Biochemist: The target is a DUF469 domain-containing protein from Gammaproteobacteria: MAKEIGRSRRLRKKLYVGEFAIMGFEFTCKVDIDSDTQFEEFLEAFADVAEDKNLLISLDNDDEQFEGFVTSHDRYGSATEEDKAAIEAVLLAHSIVSDVEVSKLVDVFNEK

The starting antibody Fv, numbered sequentially along each chain, is: VH: QITLKESGPTLVKPTQTLTLTCTFSGFIVIGAEIFMSWIRQPPGKALEWLASIFFNDDKFYNPSLKSRLTVTKDTSKNQVVLTMTNMDPVDTATYYCARQRIRYFAYWGQGTLVTVSS VL: DIQMTQSPSSLSTSVGDRVTITCRASQDIDDYLAWYQQKPGKAPKLLIYDADTLKSGVASRFSGSGSGTDFTFTISSLQPEDVATYFCQQTYSRPRTFGQGTKLEIK

Here is the predicted structure of the unmutated complex.
Amino acid sequence: MAKEIGRSRRLRKKLYVGEFAIMGFEFTCKVDIDSDTQFEEFLEAFADVAEDKNLLISLDNDDEQFEGFVTSHDRYGSATEEDKAAIEAVLLAHSIVSDVEVSKLVDVFNEK
Amino acid sequence: QITLKESGPTLVKPTQTLTLTCTFSGFIVIGAEIFMSWIRQPPGKALEWLASIFFNDDKFYNPSLKSRLTVTKDTSKNQVVLTMTNMDPVDTATYYCARQRIRYFAYWGQGTLVTVSS
Amino acid sequence: DIQMTQSPSSLSTSVGDRVTITCRASQDIDDYLAWYQQKPGKAPKLLIYDADTLKSGVASRFSGSGSGTDFTFTISSLQPEDVATYFCQQTYSRPRTFGQGTKLEIK
Repeated sequence: MAKEIGRSRRLRKKLYVGEFAIMGFEFTCKVDIDSDTQFEEFLEAFADVAEDKNLLISLDNDDEQFEGFVTSHDRYGSATEEDKAAIEAVLLAHSIVSDVEVSKLVDVFNEK
Repeated sequence: QITLKESGPTLVKPTQTLTLTCTFSGFIVIGAEIFMSWIRQPPGKALEWLASIFFNDDKFYNPSLKSRLTVTKDTSKNQVVLTMTNMDPVDTATYYCARQRIRYFAYWGQGTLVTVSS
Repeated sequence: DIQMTQSPSSLSTSVGDRVTITCRASQDIDDYLAWYQQKPGKAPKLLIYDADTLKSGVASRFSGSGSGTDFTFTISSLQPEDVATYFCQQTYSRPRTFGQGTKLEIK
């Protein structure tokens, strides 16, 4: 309470806190990467979702273990529950993808 | 396979400016984003976070060193560059770059030891 | 700045033993804590985030617990390949700060 009241709107905006918090989410899954064509189709599906929903999507992998991070491409936009549903749908739509876990929305800049 | 590698001088003299480059590969990126940090470890001491550069090009610095640090990126070369001015023998440390995931450092380079002495 | 106090500073024990390392934050950090492993001559590796969530691909003998100010990292049955230094890190606020590490050795 006192911390939030003690910061100007301009400072809250600069720090990405309070009403300016930027939300994103993470996911993990396992991907069978033995088929180049199916793997490329999987990656293109994420590009399509990113374009449609104006998202930034990052995928990291260690062998077949994949970790993703999703946020809005809009400077002050947040990922939404609708965006989570769309990403979960893409993950579940590909037979090479299993063990899907999607996080709740989290504060991307994580300033407290 | 994610790969991060720090490069730059291993010996600098007091008052000189240190420039370190982190070159990375193996990321699958959808959207133009880099989310990287620099961390150092003086011999026998705790890791110390130095700077981060976020996917939206915002930069954050350790307040104790802010006047001496600059972090920049070159997406076309897959590089992040740290510059630290006015080096002193107490800045002798292993310098790491790391790929950050929101709150934690998911992947680290193997580090480069920088010695500051006359 | 949030100070992280880690103990013990070193530990020597036998294969198969249960290992416990603690980390204390100077203020309440909820569950915003990560644990890292650094084997000699190698890069640090993330093992656990959000105090108790095991990173994908990490062996199940590693675990974490705690919230607030007191946190525990456990290896249920020590293996020879677990010789390393272990660090905690608070992920609550900037500057990100680390414990000084625990060097784990096998007798």

Structural biologist: All structures and binding outcomes here are computed, not measured.

Biochemist: Is the candidate with heavy Ile30→Gln and light Tyr92→Phe worse at binding than the start?

Structural biologist: Yes, it is predicted to be far worse, so both mutations are dropped. Heavy Ile30, in CDR-H1, rests against target Phe46 and Ala47, a nonpolar patch that may suit glutamine poorly. Light Tyr92, against target Lys112, loses its hydroxyl. The candidate cannot be placed reliably, so its contacts are unknown.

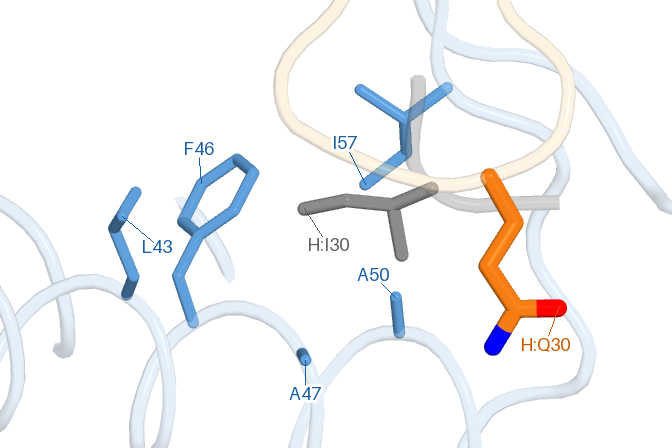
Heavy Ile30→Gln near target Phe46 and Ala47, with the old side chain gray, the new orange and target residues blue. Only one of the repeated predictions is pictured each time, with dashes for its possible hydrogen bonds; the text goes by what most predictions agree on, which may be fewer bonds.

Biochemist: Suppose someone swaps in light Arg94→Trp and Arg96→Asn. Is that an upgrade?

Structural biologist: No, a large predicted downgrade, with no dependable pose. In CDR-L3, Arg94 forms a salt bridge with target Glu111 and a hydrogen bond to target Phe109's backbone, while light Arg96 only grazes the target. Tryptophan cannot supply that charge, which may contribute.

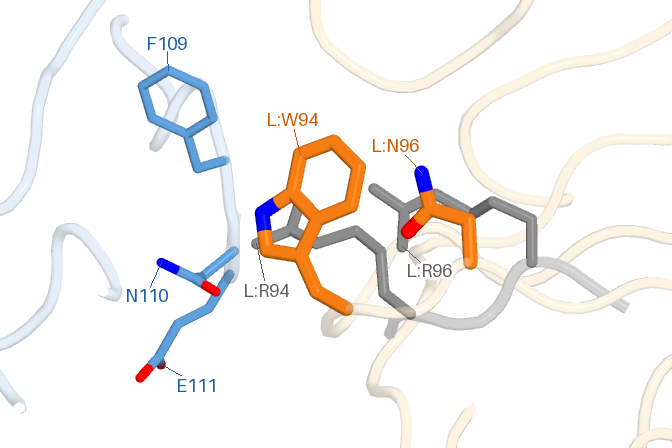
Light Arg94→Trp and Arg96→Asn beside target Phe109, Asn110 and Glu111.

Biochemist: Is binding worse or better with heavy Arg99→His and Arg101→Asn?

Structural biologist: Far worse, as modelled. Both CDR-H3 arginines pair with target Asp60, and heavy Arg101 also pairs with target Glu67. Shorter, largely neutral replacements probably cannot serve this acidic patch, though their placement is uncertain.

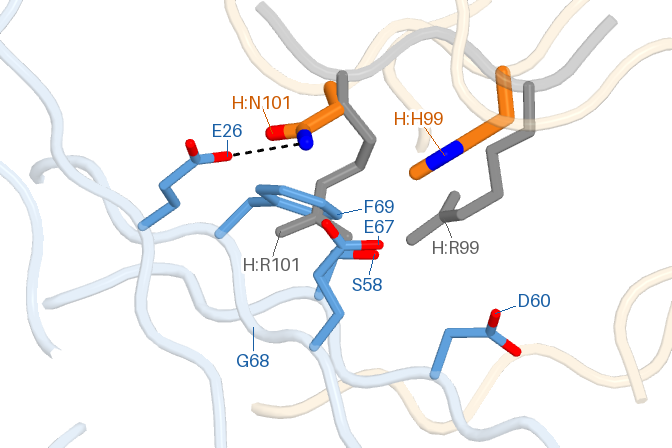
Heavy Arg99→His and Arg101→Asn near target Asp60 and Glu67.

Biochemist: Do heavy Phe54→Ile, heavy Tyr104→Leu and light Thr91→Tyr reduce affinity?

Structural biologist: Yes, predicted affinity falls sharply. Heavy Phe54 lies against target Phe109, heavy Tyr104 hydrogen-bonds to target Glu26, and light Thr91's backbone bonds to target Asn110. Lost rings, a lost hydroxyl or added bulk could each matter; no trustworthy structure emerges to distinguish them.

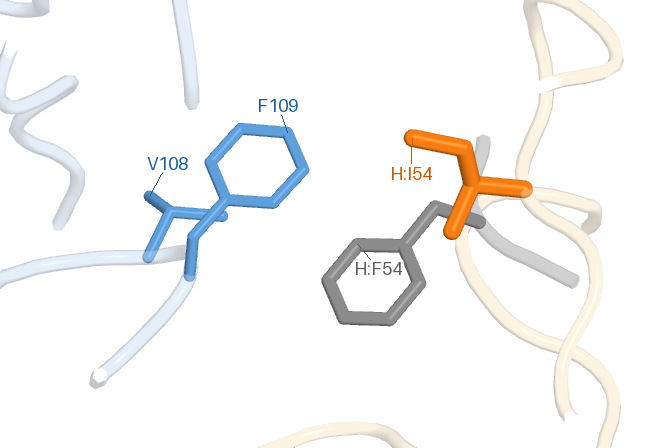
Heavy Phe54→Ile, overlaid on the earlier pose, beside target Val108 and Phe109.

Biochemist: Is the candidate with heavy Ile30→Met and Phe60→Trp worse than the working design?

Structural biologist: Yes, much worse in the prediction, and its contacts are unresolved. Both sites stay hydrophobic, so shape may matter: methionine is longer and unbranched where isoleucine meets target Phe46, and tryptophan enlarges the ring facing target Phe109.

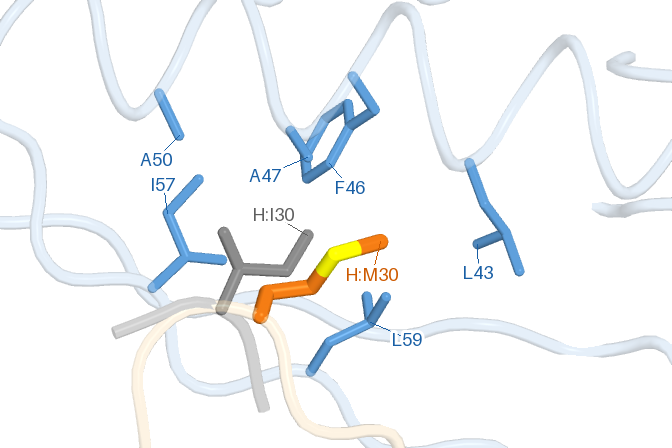
Heavy Ile30→Met near target Leu43, Phe46 and Ile57.

Biochemist: Would heavy Ile30→Val with light Arg94→Tyr be an upgrade?

Structural biologist: No, a steep computed downgrade, without a clear binding mode. Valine offers less surface to target Phe46 and Ala47, and tyrosine cannot form the salt bridge to target Glu111. Either could be responsible.

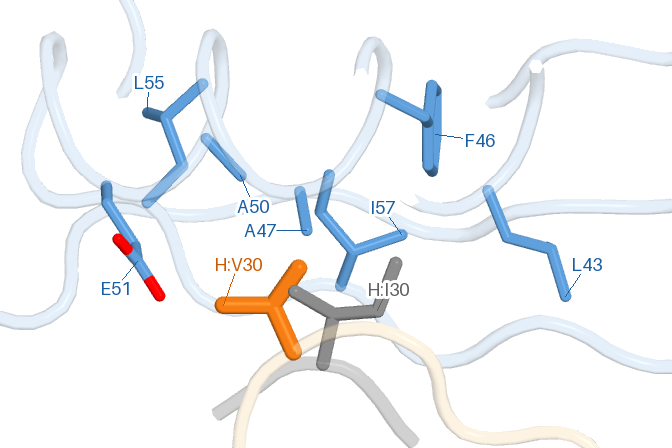
Heavy Ile30→Val near target Phe46, Ala47 and Ile57.

Biochemist: Is binding worse or better with heavy Glu33→Ala, heavy Asp58→Val and light Arg94→Ser?

Structural biologist: It is expected to be far worse. Heavy Asp58, in CDR-H2, hydrogen-bonds to target Tyr16 and pairs with target Arg75; valine's side chain can do neither. Serine removes the charge facing target Glu111, while heavy Glu33 only brushes target Leu56. The new arrangement is uncertain.

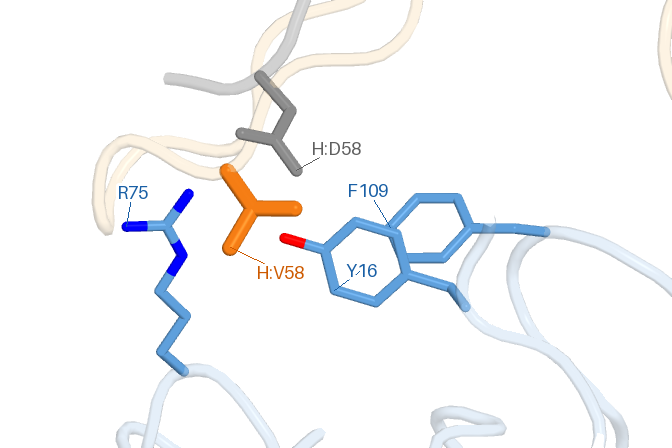
Heavy Asp58→Val beside target Tyr16, Arg75 and Phe109.

Biochemist: Do heavy Ile30→Val and Asp58→Val together reduce affinity?

Structural biologist: Yes, modelled affinity drops greatly, even with light Arg94 intact. Poorer packing at target Phe46 and lost bonds to target Tyr16 and Arg75 are plausible causes, with no reliable pose to confirm them.

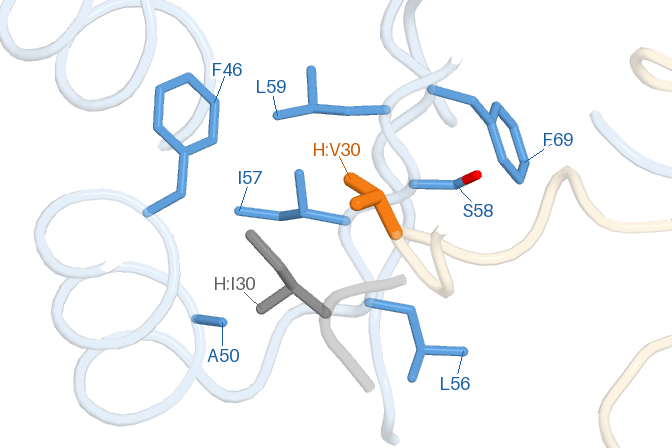
Heavy Ile30→Val, overlaid on the earlier pose, near target Phe46 and Ile57.

Biochemist: Is the candidate with heavy Arg99→Gly and Arg101→Gly a worse binder?

Structural biologist: Yes, far worse by prediction, so the start remains the working design. Glycine leaves nothing to pair with target Asp60 and Glu67 and may loosen the loop. As with histidine and asparagine, the positive charges go and no convincing complex emerges.

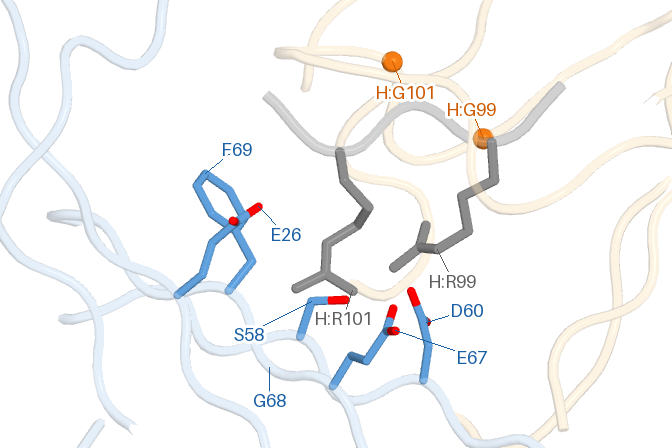
Heavy Arg99→Gly and Arg101→Gly, overlaid on the earlier pose, near target Asp60 and Glu67.

Biochemist: Suppose heavy Gly31→Thr, Ala32→Asn and Arg103→Tyr go in. Is that an upgrade?

Structural biologist: Yes, a predicted upgrade, and all three enter the working design. Heavy Thr31 hydrogen-bonds to the backbone of target Ile57, which glycine scarcely reaches. Heavy Asn32 makes no lasting contact, and heavy Tyr103 meets target Asn110 as arginine does. Light Arg96 gains a bond to target Phe109's backbone, although heavy Ile30 loses target Ala47 and its backbone bond to target Ile57, and heavy Phe55 loses target Phe109. The new bonds may outweigh those losses, but no single mutation can be credited.

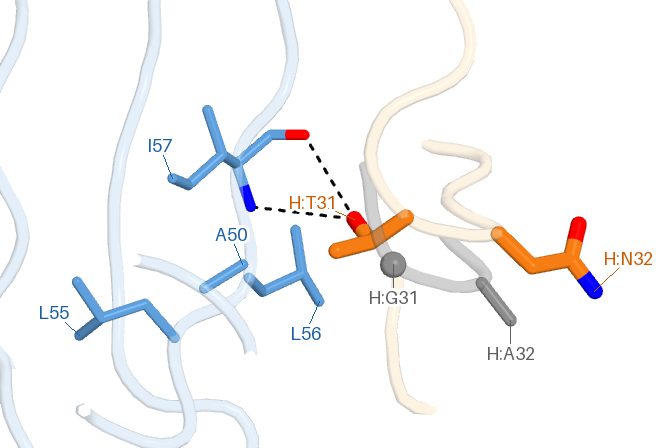
Heavy Gly31→Thr and Ala32→Asn beside target Leu56 and Ile57.

Biochemist: Is binding worse or better with light Ser56→Thr and Arg96→Leu?

Structural biologist: Much worse, as computed, with the geometry unresolved. In the working design, light Ser56 hydrogen-bonds to target Gln65, and light Arg96 to the target backbone at Phe109 and Asn110. Leucine lacks arginine's hydrogen-bond donors, and threonine's methyl might crowd its site.

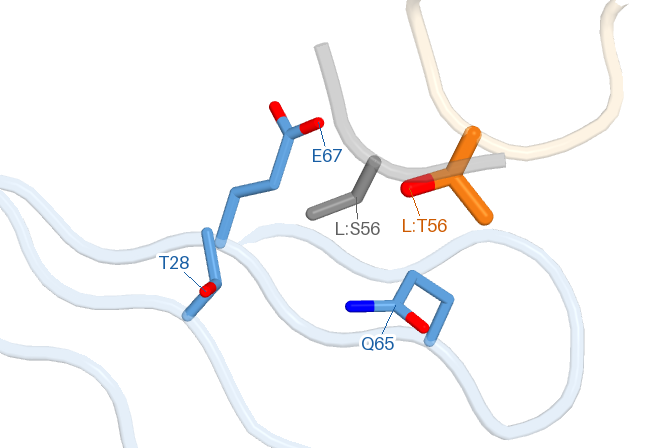
Light Ser56→Thr near target Thr28, Gln65 and Glu67.

Biochemist: Do heavy Ile28→Val and Phe55→Trp reduce affinity?

Structural biologist: No, they raise predicted affinity, and both are kept. Heavy Trp55, in CDR-H2, retains target Leu56, Thr71 and Val108 and adds target Phe69 and Phe109. Heavy Val28 retains target Leu43, Leu59 and Phe66 and adds target Asp60, but loses a backbone bond to target Leu59. The larger ring plausibly fills its hydrophobic patch better, though its effect is not isolated.

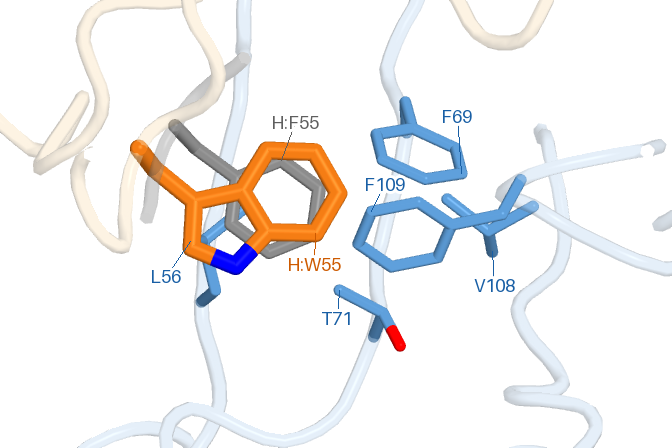
Heavy Phe55→Trp among target Leu56, Phe69, Val108 and Phe109.

Biochemist: Is the candidate with heavy Val29→Ser, Ile30→Val and Asp58→Val worse than this working design?

Structural biologist: Yes, it is modelled as far worse and cannot be positioned with confidence. Heavy Val29 hardly meets the target, but heavy Ile30 sits among target Leu43, Phe46, Ile57 and Leu59. Trimming it while removing the charge facing target Arg75 repeats an unfavorable pairing.

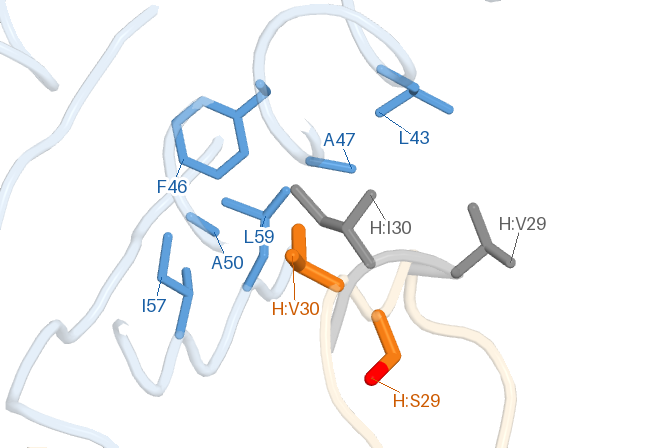
Heavy Val29→Ser and Ile30→Val near target Leu43, Phe46 and Leu59.

Biochemist: Would heavy Asp58→Tyr, heavy Tyr107→Phe and light Tyr32→Glu be an upgrade?

Structural biologist: No, a major predicted downgrade. They remove the charge paired with target Arg75, the hydroxyl bonded to target Glu67 and the ring against target Asn110 and Lys112, respectively. Any could matter, and the replacements' contacts are unknown.

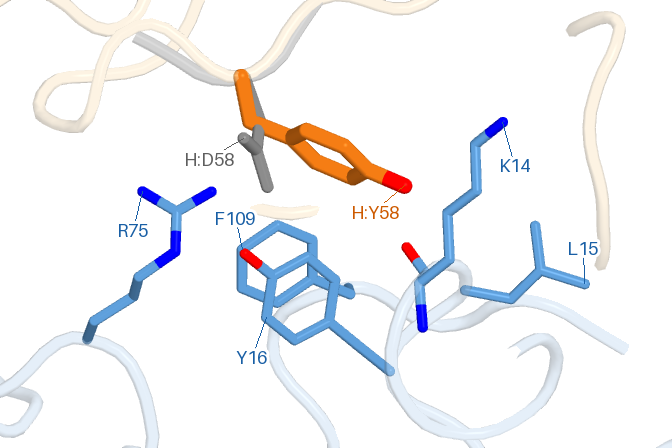
Heavy Asp58→Tyr, overlaid on the earlier pose, near target Tyr16 and Arg75.

Biochemist: Is binding worse or better with heavy Glu33→Val and Asp58→Val?

Structural biologist: Far worse in the prediction, with no settled pose. Heavy Glu33 hydrogen-bonds to target Ser58 in the working design, and heavy Asp58 engages target Tyr16 and Arg75. Nonpolar valines presumably forfeit those bonds.

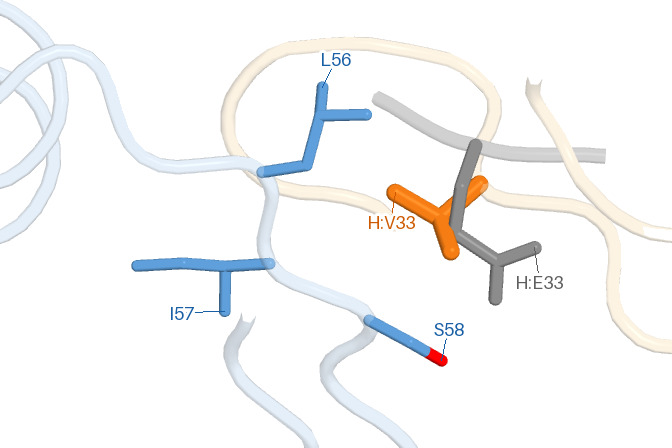
Heavy Glu33→Val beside target Leu56, Ile57 and Ser58.

Biochemist: Do light Asp31→Asn and Lys55→Arg reduce affinity?

Structural biologist: No, computed affinity rises, and both carry forward. Light residue 31 has no stable contact either way, and light Arg55, in CDR-L2, keeps lysine's salt bridge to target Glu67. Heavy Ile102 gains target Phe25 and a backbone bond to target Glu26, and heavy Tyr103 gains target Val106. Meanwhile, heavy Arg101 loses target Gly68, and heavy Tyr104 its bond to target Glu26. CDR-H3 may settle better, but the mutated residues' own contacts do not explain the gain.

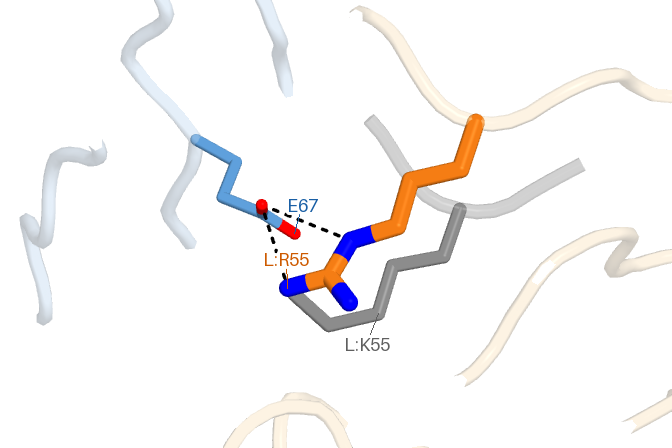
Light Lys55→Arg beside target Glu67.

Biochemist: Is the candidate with heavy Asn32→Leu, Glu33→Val and Asp58→Val worse at binding?

Structural biologist: Yes, it is predicted to be far worse and is dropped. In the working design, heavy Asn32 bonds to target Ile57's backbone and heavy Glu33 to target Ser58; neither replacement holds a contact. Heavy Val58 touches target Tyr16 and Phe109 but loses the hydrogen bond and salt bridge. Hydrophobic contact seems a poor substitute for these polar links.

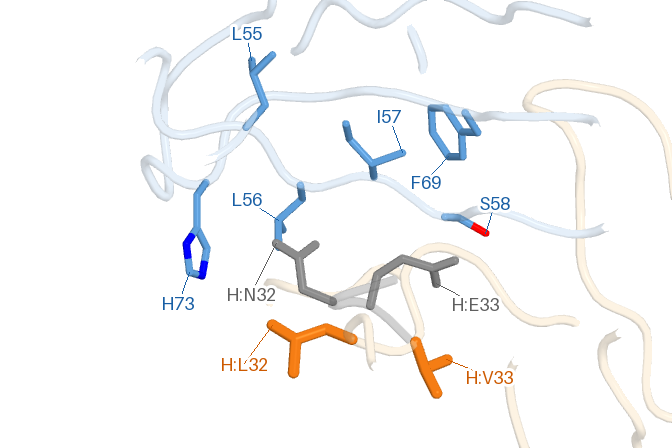
Heavy Asn32→Leu and Glu33→Val near target Leu56, Ile57 and Ser58.

Biochemist: Which design is best overall?

Structural biologist: The one carrying heavy Ile28→Val, Gly31→Thr, Ala32→Asn, Phe55→Trp and Arg103→Tyr, plus light Asp31→Asn and Lys55→Arg. Its interface is confidently modelled, and its predicted binding is far better than the start's: VH: QITLKESGPTLVKPTQTLTLTCTFSGFVVITNEIFMSWIRQPPGKALEWLASIFWNDDKFYNPSLKSRLTVTKDTSKNQVVLTMTNMDPVDTATYYCARQRIYYFAYWGQGTLVTVSS VL: DIQMTQSPSSLSTSVGDRVTITCRASQDIDNYLAWYQQKPGKAPKLLIYDADTLRSGVASRFSGSGSGTDFTFTISSLQPEDVATYFCQQTYSRPRTFGQGTKLEIK

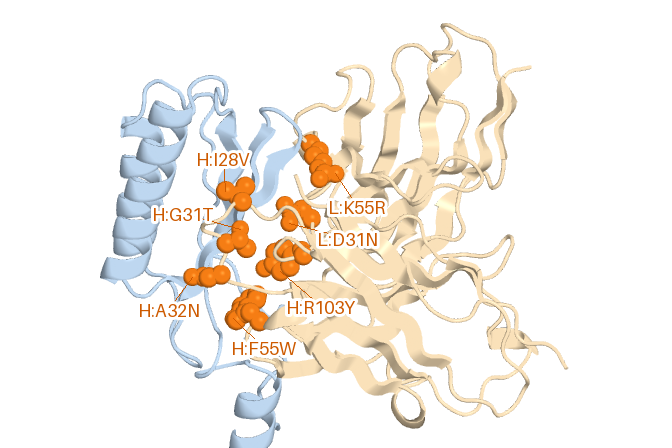
The final complex, with the target pale blue, the binder pale orange and changed side chains as orange spheres.

Biochemist: What does this target want from a binder?

Structural biologist: The predictions favor well-fitted hydrophobic side chains: heavy Val28 and Ile30 around target Leu43 and Leu59, heavy Trp55 and Ile102 on target Phe69 and Val108, and heavy Phe54 and Phe60 on target Phe109. They favor polar residues at heavy 31 to 33, bonding along target Ile57 to Leu59. They also favor complementary charges: heavy Arg99, heavy Arg101 and light Arg55 at the patch formed by target Glu26, Asp60 and Glu67, light Arg94 at target Glu111, and heavy Asp58 at target Arg75.

They disfavor candidates that neutralize heavy Asp58, heavy Arg99 and Arg101, or light Arg94 or Arg96, that reshape heavy Ile30, or that make heavy Glu33 nonpolar. Every candidate combines mutations, so each position's preference remains an inference.